# Side-chain changes in a minibinder against an ArsR/SmtB family transcription factor

The target was an ArsR/SmtB family transcription factor from Actinomycetes.

Target sequence: MQLAAAADTFAMLASPARLHLMWRMSAGRCDVGQLAAHVGLSLPTTSQHLSKLRLAGVVSARREGRHSYYTVDDPHVLSLVEQIFEHIAP

Starting binder sequence: SSYSDDEIKELVKKIVEEAVDIYGGNPTDDEIVIAVFALISVAPSREDILRLAEGMRRLERDEKRDGNPKRARVARRLKRLLRRLAAAQ

Predicted complex (target, then binder):
């Protein structure tokens, strides 16, 4: 595994909003409205974070009807998010 | 697998620079946890964690000498948590 991957992983997780989005997605797929409500951000701002995660290959989006649903695809990222939240007080 | 000393040096420097860019010179304890777990995700052995901590110690020294107190402070905090995690293994 390349050291550059650790720095890219940190940059992706360092945003509290992106960290919380990934944590919510780990509990099950969500549309953008559910994710925005969870993190307390506008829909456009939430969509920008999701675009960054999608471009990084961490999440995928799938259209079902009028909604796009987001999931975290990388089990290594899911495991890391869970470990972080075990150390961060709710 | 094991990393070279130069790879460790470059990684710790990059993580500290990114942490200062994103969080400033006084990250919260939770933000320090995020940075440490990103590091150990690619270097999880006790030996690698201790090498990362030593890299942070050297970086702290060099950044203080070079007039970068925010980077030095972040490196010190990452060093301390890395050492604590290594001791817990």
């Amino acid at each position: 595994m390349q050291l550059a991957a650790a720095a890219d992983t940190f940059a992706m997780l360092a945003s509290p909003a992106r960290l919380h989005l990934m944590w919510r997605m780990s509990a099950g797929r969500c549309d953008v409205g559910q994710l925005a409500a969870h993190v307390g951000l506008s829909l456009p701002t939430t969509s920008q974070h999701l675009s960054k995660l999608r471009l990084a290959g961490v999440v995928s989006a799938r259209r079902e009807g009028r909604h796009s649903y987001y999931t975290v695809d990388d089990p290594h990222v899911l495991s890391l998010v869970e470990q972080i939240f075990e150390h961060i007080a709710p | 697998s094991s990393y070279s000393d130069d790879e460790i040096k470059e990684l710790v420097k990059k993580i500290v620079e990114e942490a200062v860019d994103i969080y400033g010179g006084n990250p919260t304890d939770d933000e320090i946890v995020i940075a440490v777990f990103a590091l150990i995700s690619v270097a999880p052995s006790r030996e690698d964690i201790l090498r990362l901590a030593e890299g942070m110690r050297r970086l702290e020294r060099d950044e203080k000498r070079d007039g970068n107190p925010k980077r030095a402070r972040v490196a010190r905090r990452l060093k301390r948590l890395l050492r604590r995690l290594a001791a817990a293994q």

All structures and effects on binding described here were computed rather than measured, and are at best reasonable guesses.

## Ile15Lys

Binder Ile15, in helix 1, lay against target Ala7 and Phe10 and was changed to lysine. The Ile15Lys variant was predicted to bind the target far worse than the starting design. It could not be placed on the target with confidence, probably because a charged group was poorly suited to this nonpolar patch. The starting sequence remained the working design.

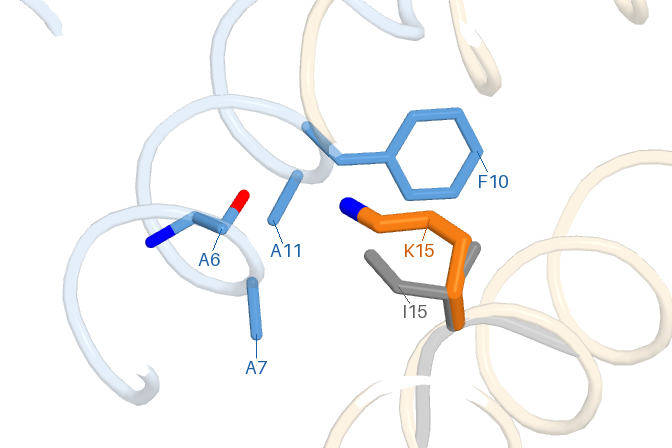
Ile15Lys, overlaid on the earlier design's pose near target Ala6, Ala7, Phe10 and Ala11, with the old side chain gray, the new one orange and target residues blue. The close-ups each come from a single predicted structure, whose polar contacts are dashed; a bond that most other predictions lack is treated as absent in the text.

## Ile34Leu

Leucine replaced binder Ile34, a helix 2 residue that contacted target Phe10, Leu13 and Leu19. By prediction, this candidate probably bound far less strongly, and it was discarded. No reliable binding arrangement emerged. Since the two side chains share size and hydrophobicity but branch differently, the site appeared to be sensitive to shape.

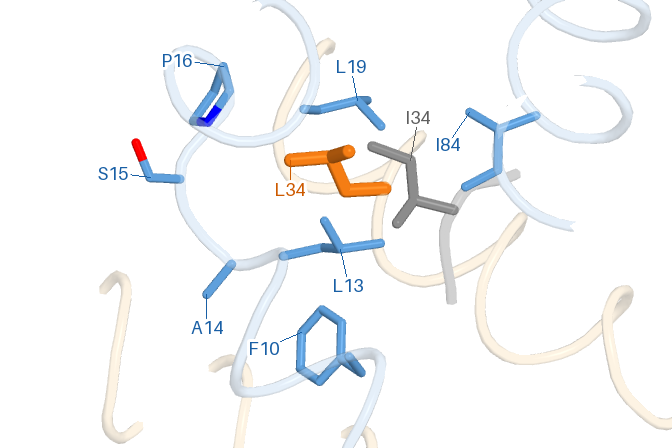
Ile34Leu with nearby target residues, including Phe10, Leu13, Leu19 and Ile84.

## Leu11Ala

Binder Leu11, in helix 1, rested on target Leu3 and was changed to alanine. When introduced into this binder, Leu11Ala greatly improved predicted binding, and the candidate became the working design. The alanine still contacted Leu3. Binder Val42 shifted from target Met1 and Ala6 to Gln2 and Leu3, and binder Ile22 gained target Ala11. The smaller side chain may have relieved crowding and let the target's N-terminus settle against the binder.

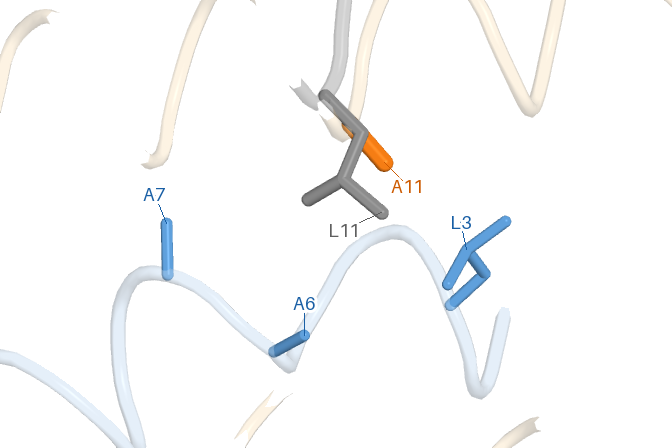
Leu11Ala beside target Leu3, Ala6 and Ala7.

## Lys14Asp

Aspartate replaced binder Lys14 in helix 1, which in the working design touched target Ala7 and formed a salt bridge with target Asp8. The variant and the working design were predicted to bind about equally, and the change was not kept. The aspartate lost the salt bridge and only grazed Ala7, suggesting that the lysine's interactions contributed little overall.

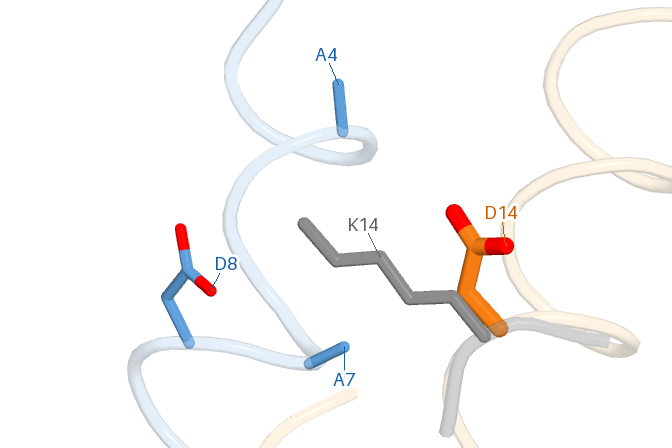
Lys14Asp with target Ala4, Ala7 and Asp8.

## Tyr23Ile and Ala35Ser

This candidate combined Tyr23Ile in helix 1 with Ala35Ser in helix 2. Both original residues contacted target Phe10, and Tyr23 also lay against target Ala14 and hydrogen-bonded to its backbone. The double variant was predicted to bind far worse and was set aside. Its placement on the target was uncertain. A polar hydroxyl beside Phe10 or a branched side chain at position 23 could have been responsible, but the effects were not separated.

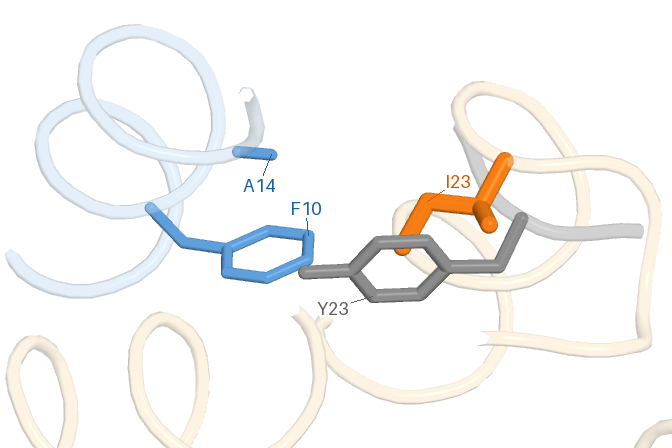
Tyr23Ile near target Phe10 and Ala14.

## Ala19Met and Leu52Tyr

Binder Ala19, in helix 1 against target Phe10, became methionine, while binder Leu52, in helix 3 against target Leu3, became tyrosine. As modelled, the variant probably bound less strongly, and neither change was retained. Both new residues kept those partners, and binder Tyr3 gained a hydrogen bond to the Leu3 backbone. However, binder Ile15 exchanged target Phe10 for Ala6, and binder Ile22 lost target Ala11. Added bulk at either site may have displaced helix 1 relative to the target.

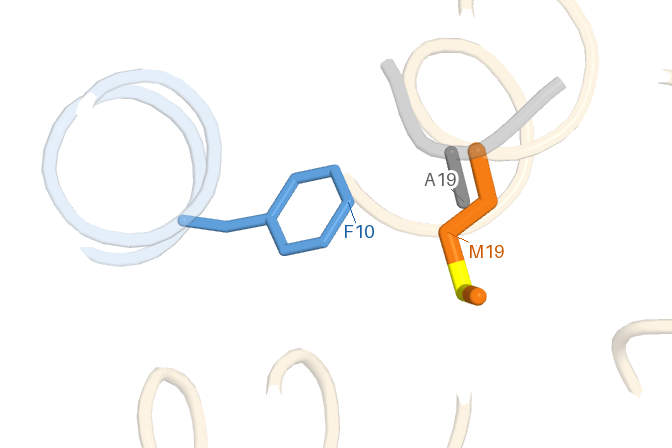
Ala19Met beside target Phe10.

## Leu52Gln

Binder Leu52, the helix 3 partner of target Leu3, was changed on its own to glutamine. In this binder, Leu52Gln impaired computed binding and was not adopted. The glutamine made only marginal contact with Leu3, although binder Val42 picked up target Met1. A polar amide was presumably a poorer cover for the target's leucine than a hydrocarbon side chain.

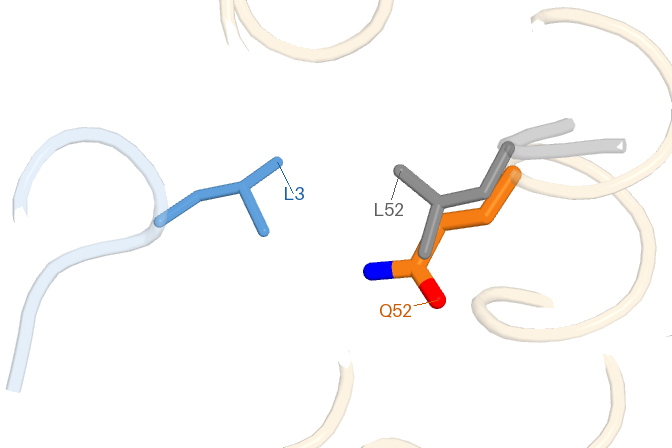
Leu52Gln beside target Leu3.

## Ala35Val

Valine replaced binder Ala35, which faced target Phe10 from helix 2. Compared with the working design, the variant was predicted to bind more weakly, so alanine stayed. Val35 still met Phe10, while binder Ile15 gained target Ala6 and binder Val42 gained target Met1. These contacts did not explain the decline, though a β-branched residue may have crowded the ring or suited the helix less well.

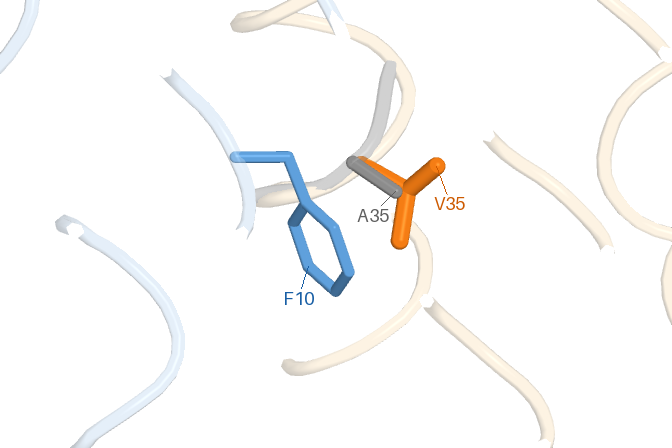
Ala35Val next to target Phe10.

## Phe37Ala and Val42Ala

Two binder residues in helix 2 were changed to alanine: Phe37, which contacted target Gln83, Ile84 and His87, and Val42, which contacted target Gln2 and Leu3. The variant was predicted to bind the target far worse and was dropped. Ala37 reached only Ile84, whereas Ala42 touched target Met1, Gln2 and Leu3, and binder Tyr3 gained a hydrogen bond to the Leu3 backbone. Loss of aromatic packing on the target's C-terminal helix was a plausible cause, although neither change was tested alone.

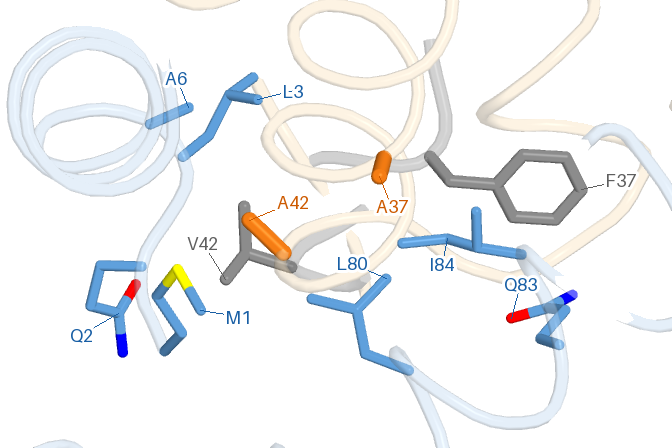
Val42Ala and Phe37Ala with target residues including Met1, Gln2, Leu3, Gln83 and Ile84.

## Ile8Asp

Binder Ile8, in helix 1, made only glancing contact with target Leu3 and was changed to aspartate. The prediction indicated that this variant probably bound far less strongly, and it was rejected. It gave no dependable model of the complex. The isoleucine may have supported the binder's own hydrophobic packing near Leu3, where a carboxylate would be costly to bury.

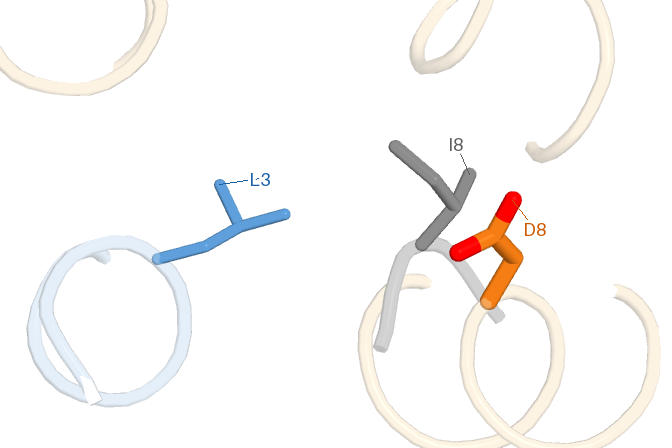
Ile8Asp, overlaid on the earlier design's pose, near target Leu3.

## Tyr3Met

Methionine replaced Tyr3, which lay in the binder's N-terminal loop against target Leu3. Introducing Tyr3Met severely impaired predicted binding, and tyrosine was retained. The methionine still contacted Leu3. Binder Glu18 gained target Ala7 and binder Ala38 gained target Thr9, while binder Ile22 lost target Ala11. The flexible side chain may have been a poor substitute for the tyrosine ring and its hydroxyl.

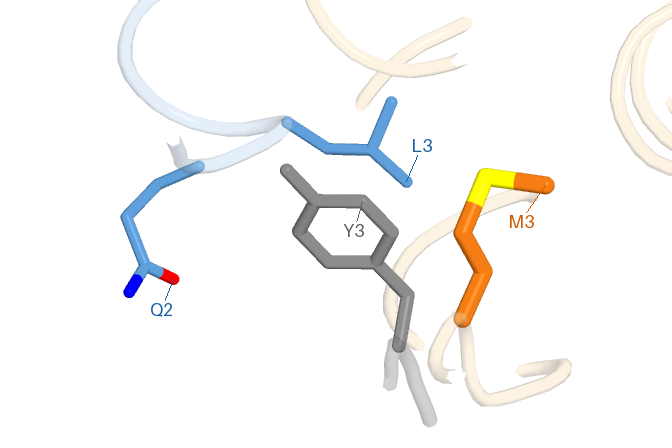
Tyr3Met with target Gln2 and Leu3.

## Tyr3Phe and Ser41Asn

Binder Tyr3, on target Leu3, became phenylalanine, and binder Ser41, in helix 2 against target Leu80, became asparagine. Relative to the working design, the variant was computed to bind far more weakly, and it was not carried forward. Both contacts persisted, and binder Phe37 and Val42 gained target Leu80 and Met1, respectively, so the contacts offered no clear explanation. Both Tyr3 replacements lacked the hydroxyl, hinting that it mattered, but Ser41Asn could also have caused this loss.

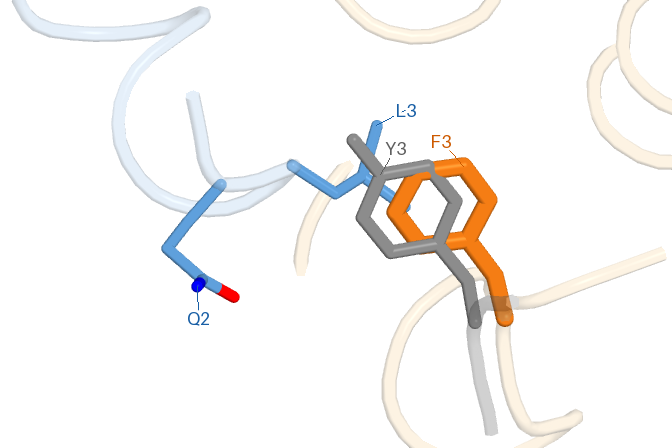
Tyr3Phe with target Gln2 and Leu3.

## Tyr23Ser

Serine replaced binder Tyr23, the helix 1 residue that touched target Phe10 and Ala14 and hydrogen-bonded to the Ala14 backbone. The Tyr23Ser variant was predicted to bind the target better and became the working design. Ser23 had no consistent contact with the target, but binder Glu18, Ala38 and Leu39 gained target Ala11, Thr9 and Ala6, respectively. Removing the large ring may have let both helices seat more favorably. The earlier candidate with isoleucine here had a bulkier replacement and also carried Ala35Ser.

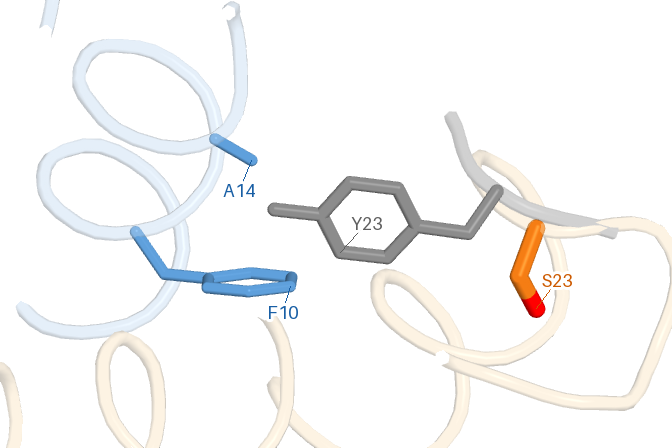
Tyr23Ser near target Phe10 and Ala14.

## Asp30Gln

Binder Asp30, in helix 2, lay against target Ile88 and was changed to glutamine. As modelled, the variant probably bound about as strongly as the working design, which was left unchanged. Gln30 kept the Ile88 contact, suggesting that this position did not depend on a negative charge.

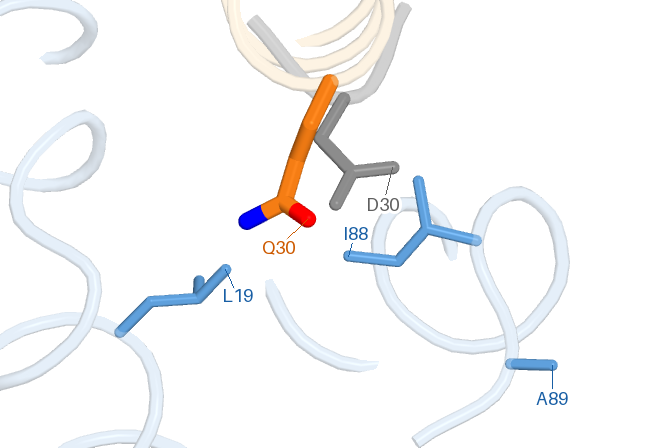
Asp30Gln with target Leu19, Ile88 and Ala89.

## Leu85Gly

Glycine replaced binder Leu85, a helix 4 residue that just brushed target His87. When introduced into the working design, Leu85Gly impaired predicted binding and was not kept. Gly85 made no persistent target contact, while binder Phe37 gained target Leu80. Because the original contact was so light, the cost more likely came from weaker internal packing or a less stable helix.

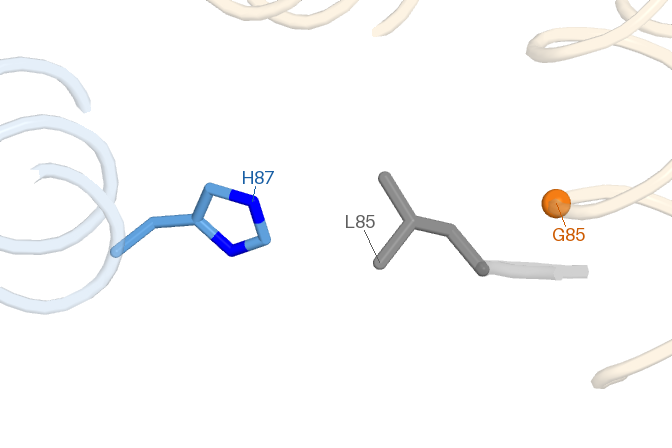
Leu85Gly near target His87.

## Val42Ile

Binder Val42, in helix 2, contacted target Met1, Gln2 and Leu3 at this stage and was changed to isoleucine. The variant and the working design were expected to bind about the same, and valine stayed. Ile42 touched Met1 and Leu3, binder Ala38 gained target Ala6, and binder Leu52 lost Leu3. The extra carbon seemed to redistribute packing without a net benefit.

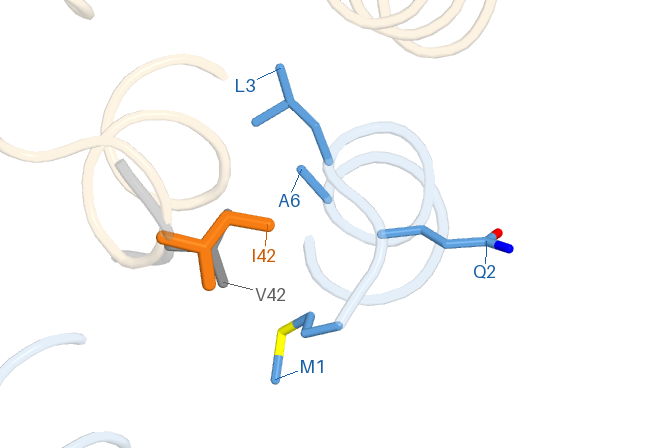
Val42Ile among target Met1, Gln2, Leu3 and Ala6.

## Glu18Leu and Glu31Gln

Binder Glu18, in helix 1 against target Phe10 and Ala11, became leucine, and binder Glu31, in helix 2 at the fringe of Phe10, became glutamine. The double variant was predicted to bind better and became the working design. Leu18 covered target Ala7 as well as Phe10 and Ala11, Gln31 lightly touched target Phe10 and Ala14, and binder Tyr3 gained a hydrogen bond to the backbone of target Leu3. Leucine plausibly matched this nonpolar surface better, and removing either charge may have eased its burial, but neither change could be credited alone.

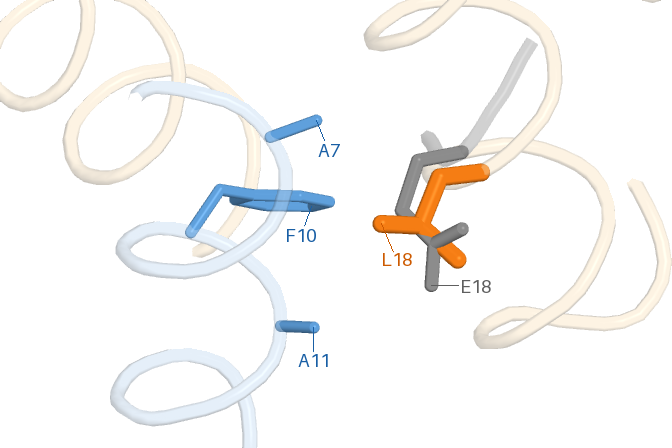
Glu18Leu beside target Ala7, Phe10 and Ala11.

## Val33Asn and Leu85Asp

This candidate paired Val33Asn in helix 2 with Leu85Asp in helix 4. Binder Val33 had contacted target Ile84, His87 and Ile88, and binder Leu85 had grazed His87. By prediction, the variant probably bound far less strongly, and it was discarded. Asn33 retained only Ile88, and Asp85 had no stable target contact. Binder Ile34 also lost target Ile84, and binder Leu39 lost target Ala6. Either polar replacement may have disrupted hydrophobic packing, at the interface or within the binder.

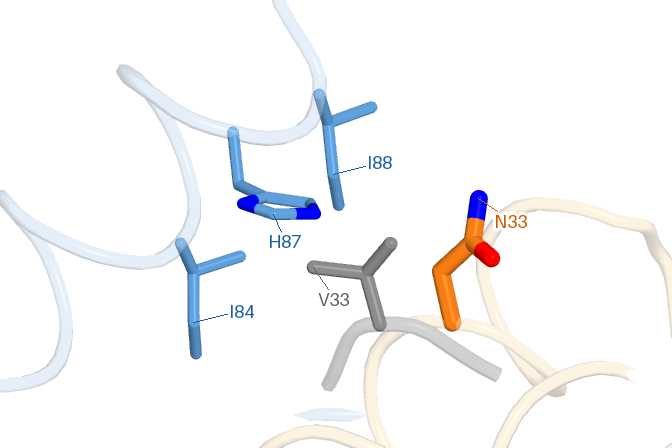
Val33Asn with target Ile84, His87 and Ile88.

## Val33Ile and Leu39Met

In helix 2, binder Val33, against target Ile84, His87 and Ile88, became isoleucine, and binder Leu39, against target Ala6, became methionine. Together, the changes had essentially no effect on predicted binding and were not adopted. Ile33 kept His87 and Ile88, Met39 only skimmed target Leu3 and Ala6, and binder Ile34 gained Ile88. Preserving hydrophobic character apparently allowed these small rearrangements to balance out.

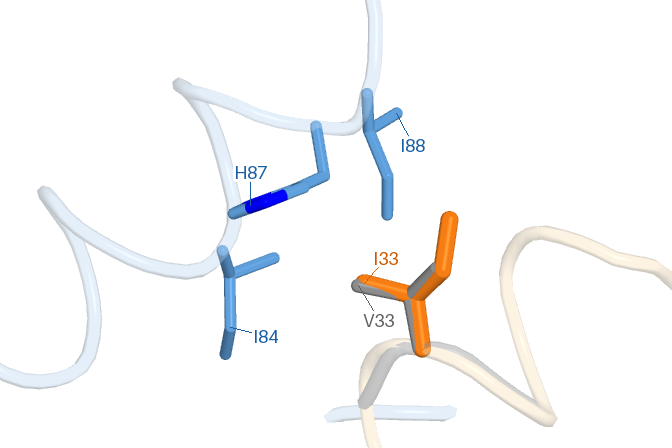
Val33Ile with target Ile84, His87 and Ile88.

## Final design and the target's preferences

The best design overall carried Leu11Ala, Glu18Leu, Tyr23Ser and Glu31Gln. It was predicted to bind far better than the starting design, and its interface was modelled with confidence.

Final binder sequence: SSYSDDEIKEAVKKIVELAVDISGGNPTDDQIVIAVFALISVAPSREDILRLAEGMRRLERDEKRDGNPKRARVARRLKRLLRRLAAAQ

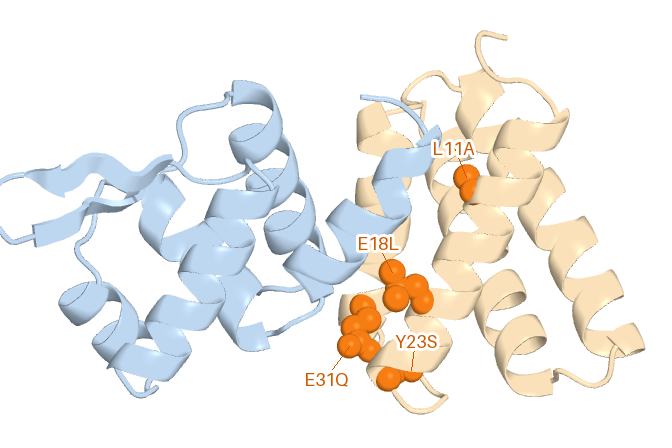
The final complex, with the target pale blue, the binder pale orange and side chains that differ from the start as orange spheres.

The predictions favored a largely nonpolar, closely fitted surface over three parts of the target. Target Phe10 and its neighbors were covered by binder Ile15, Leu18, Ala19, Ile22, Ile34, Ala35 and Ala38. Isoleucine was preferred to lysine at position 15 and even to leucine at 34, and alanine to valine at 35. Paired changes also pointed toward a small residue at 19 and uncharged residues at 18 and 31.

Target Leu3 was enclosed by binder Tyr3, Ala11, Val42 and Leu52. Here the predictions favored tyrosine at position 3, a small side chain at 11, valine or isoleucine at 42, and leucine at 52. The target's C-terminal helix, from Gln83 to Ile88, was met by binder Asp30, Val33, Ile34 and Phe37. Paired changes suggested keeping an aliphatic residue at 33 and an aromatic one at 37, while position 30 also accepted glutamine.

Neither the salt bridge from binder Lys14 nor the hydrogen bond from binder Tyr23 was needed for predicted binding, and a small serine was favored at 23. The predictions argued against placing polar or charged groups in the hydrophobic patches and against enlarging the binder's alanines beside Phe10. They also disfavored stripping hydrophobic side chains from binder positions 8 and 85, which hardly reached the target but may have supported the fold.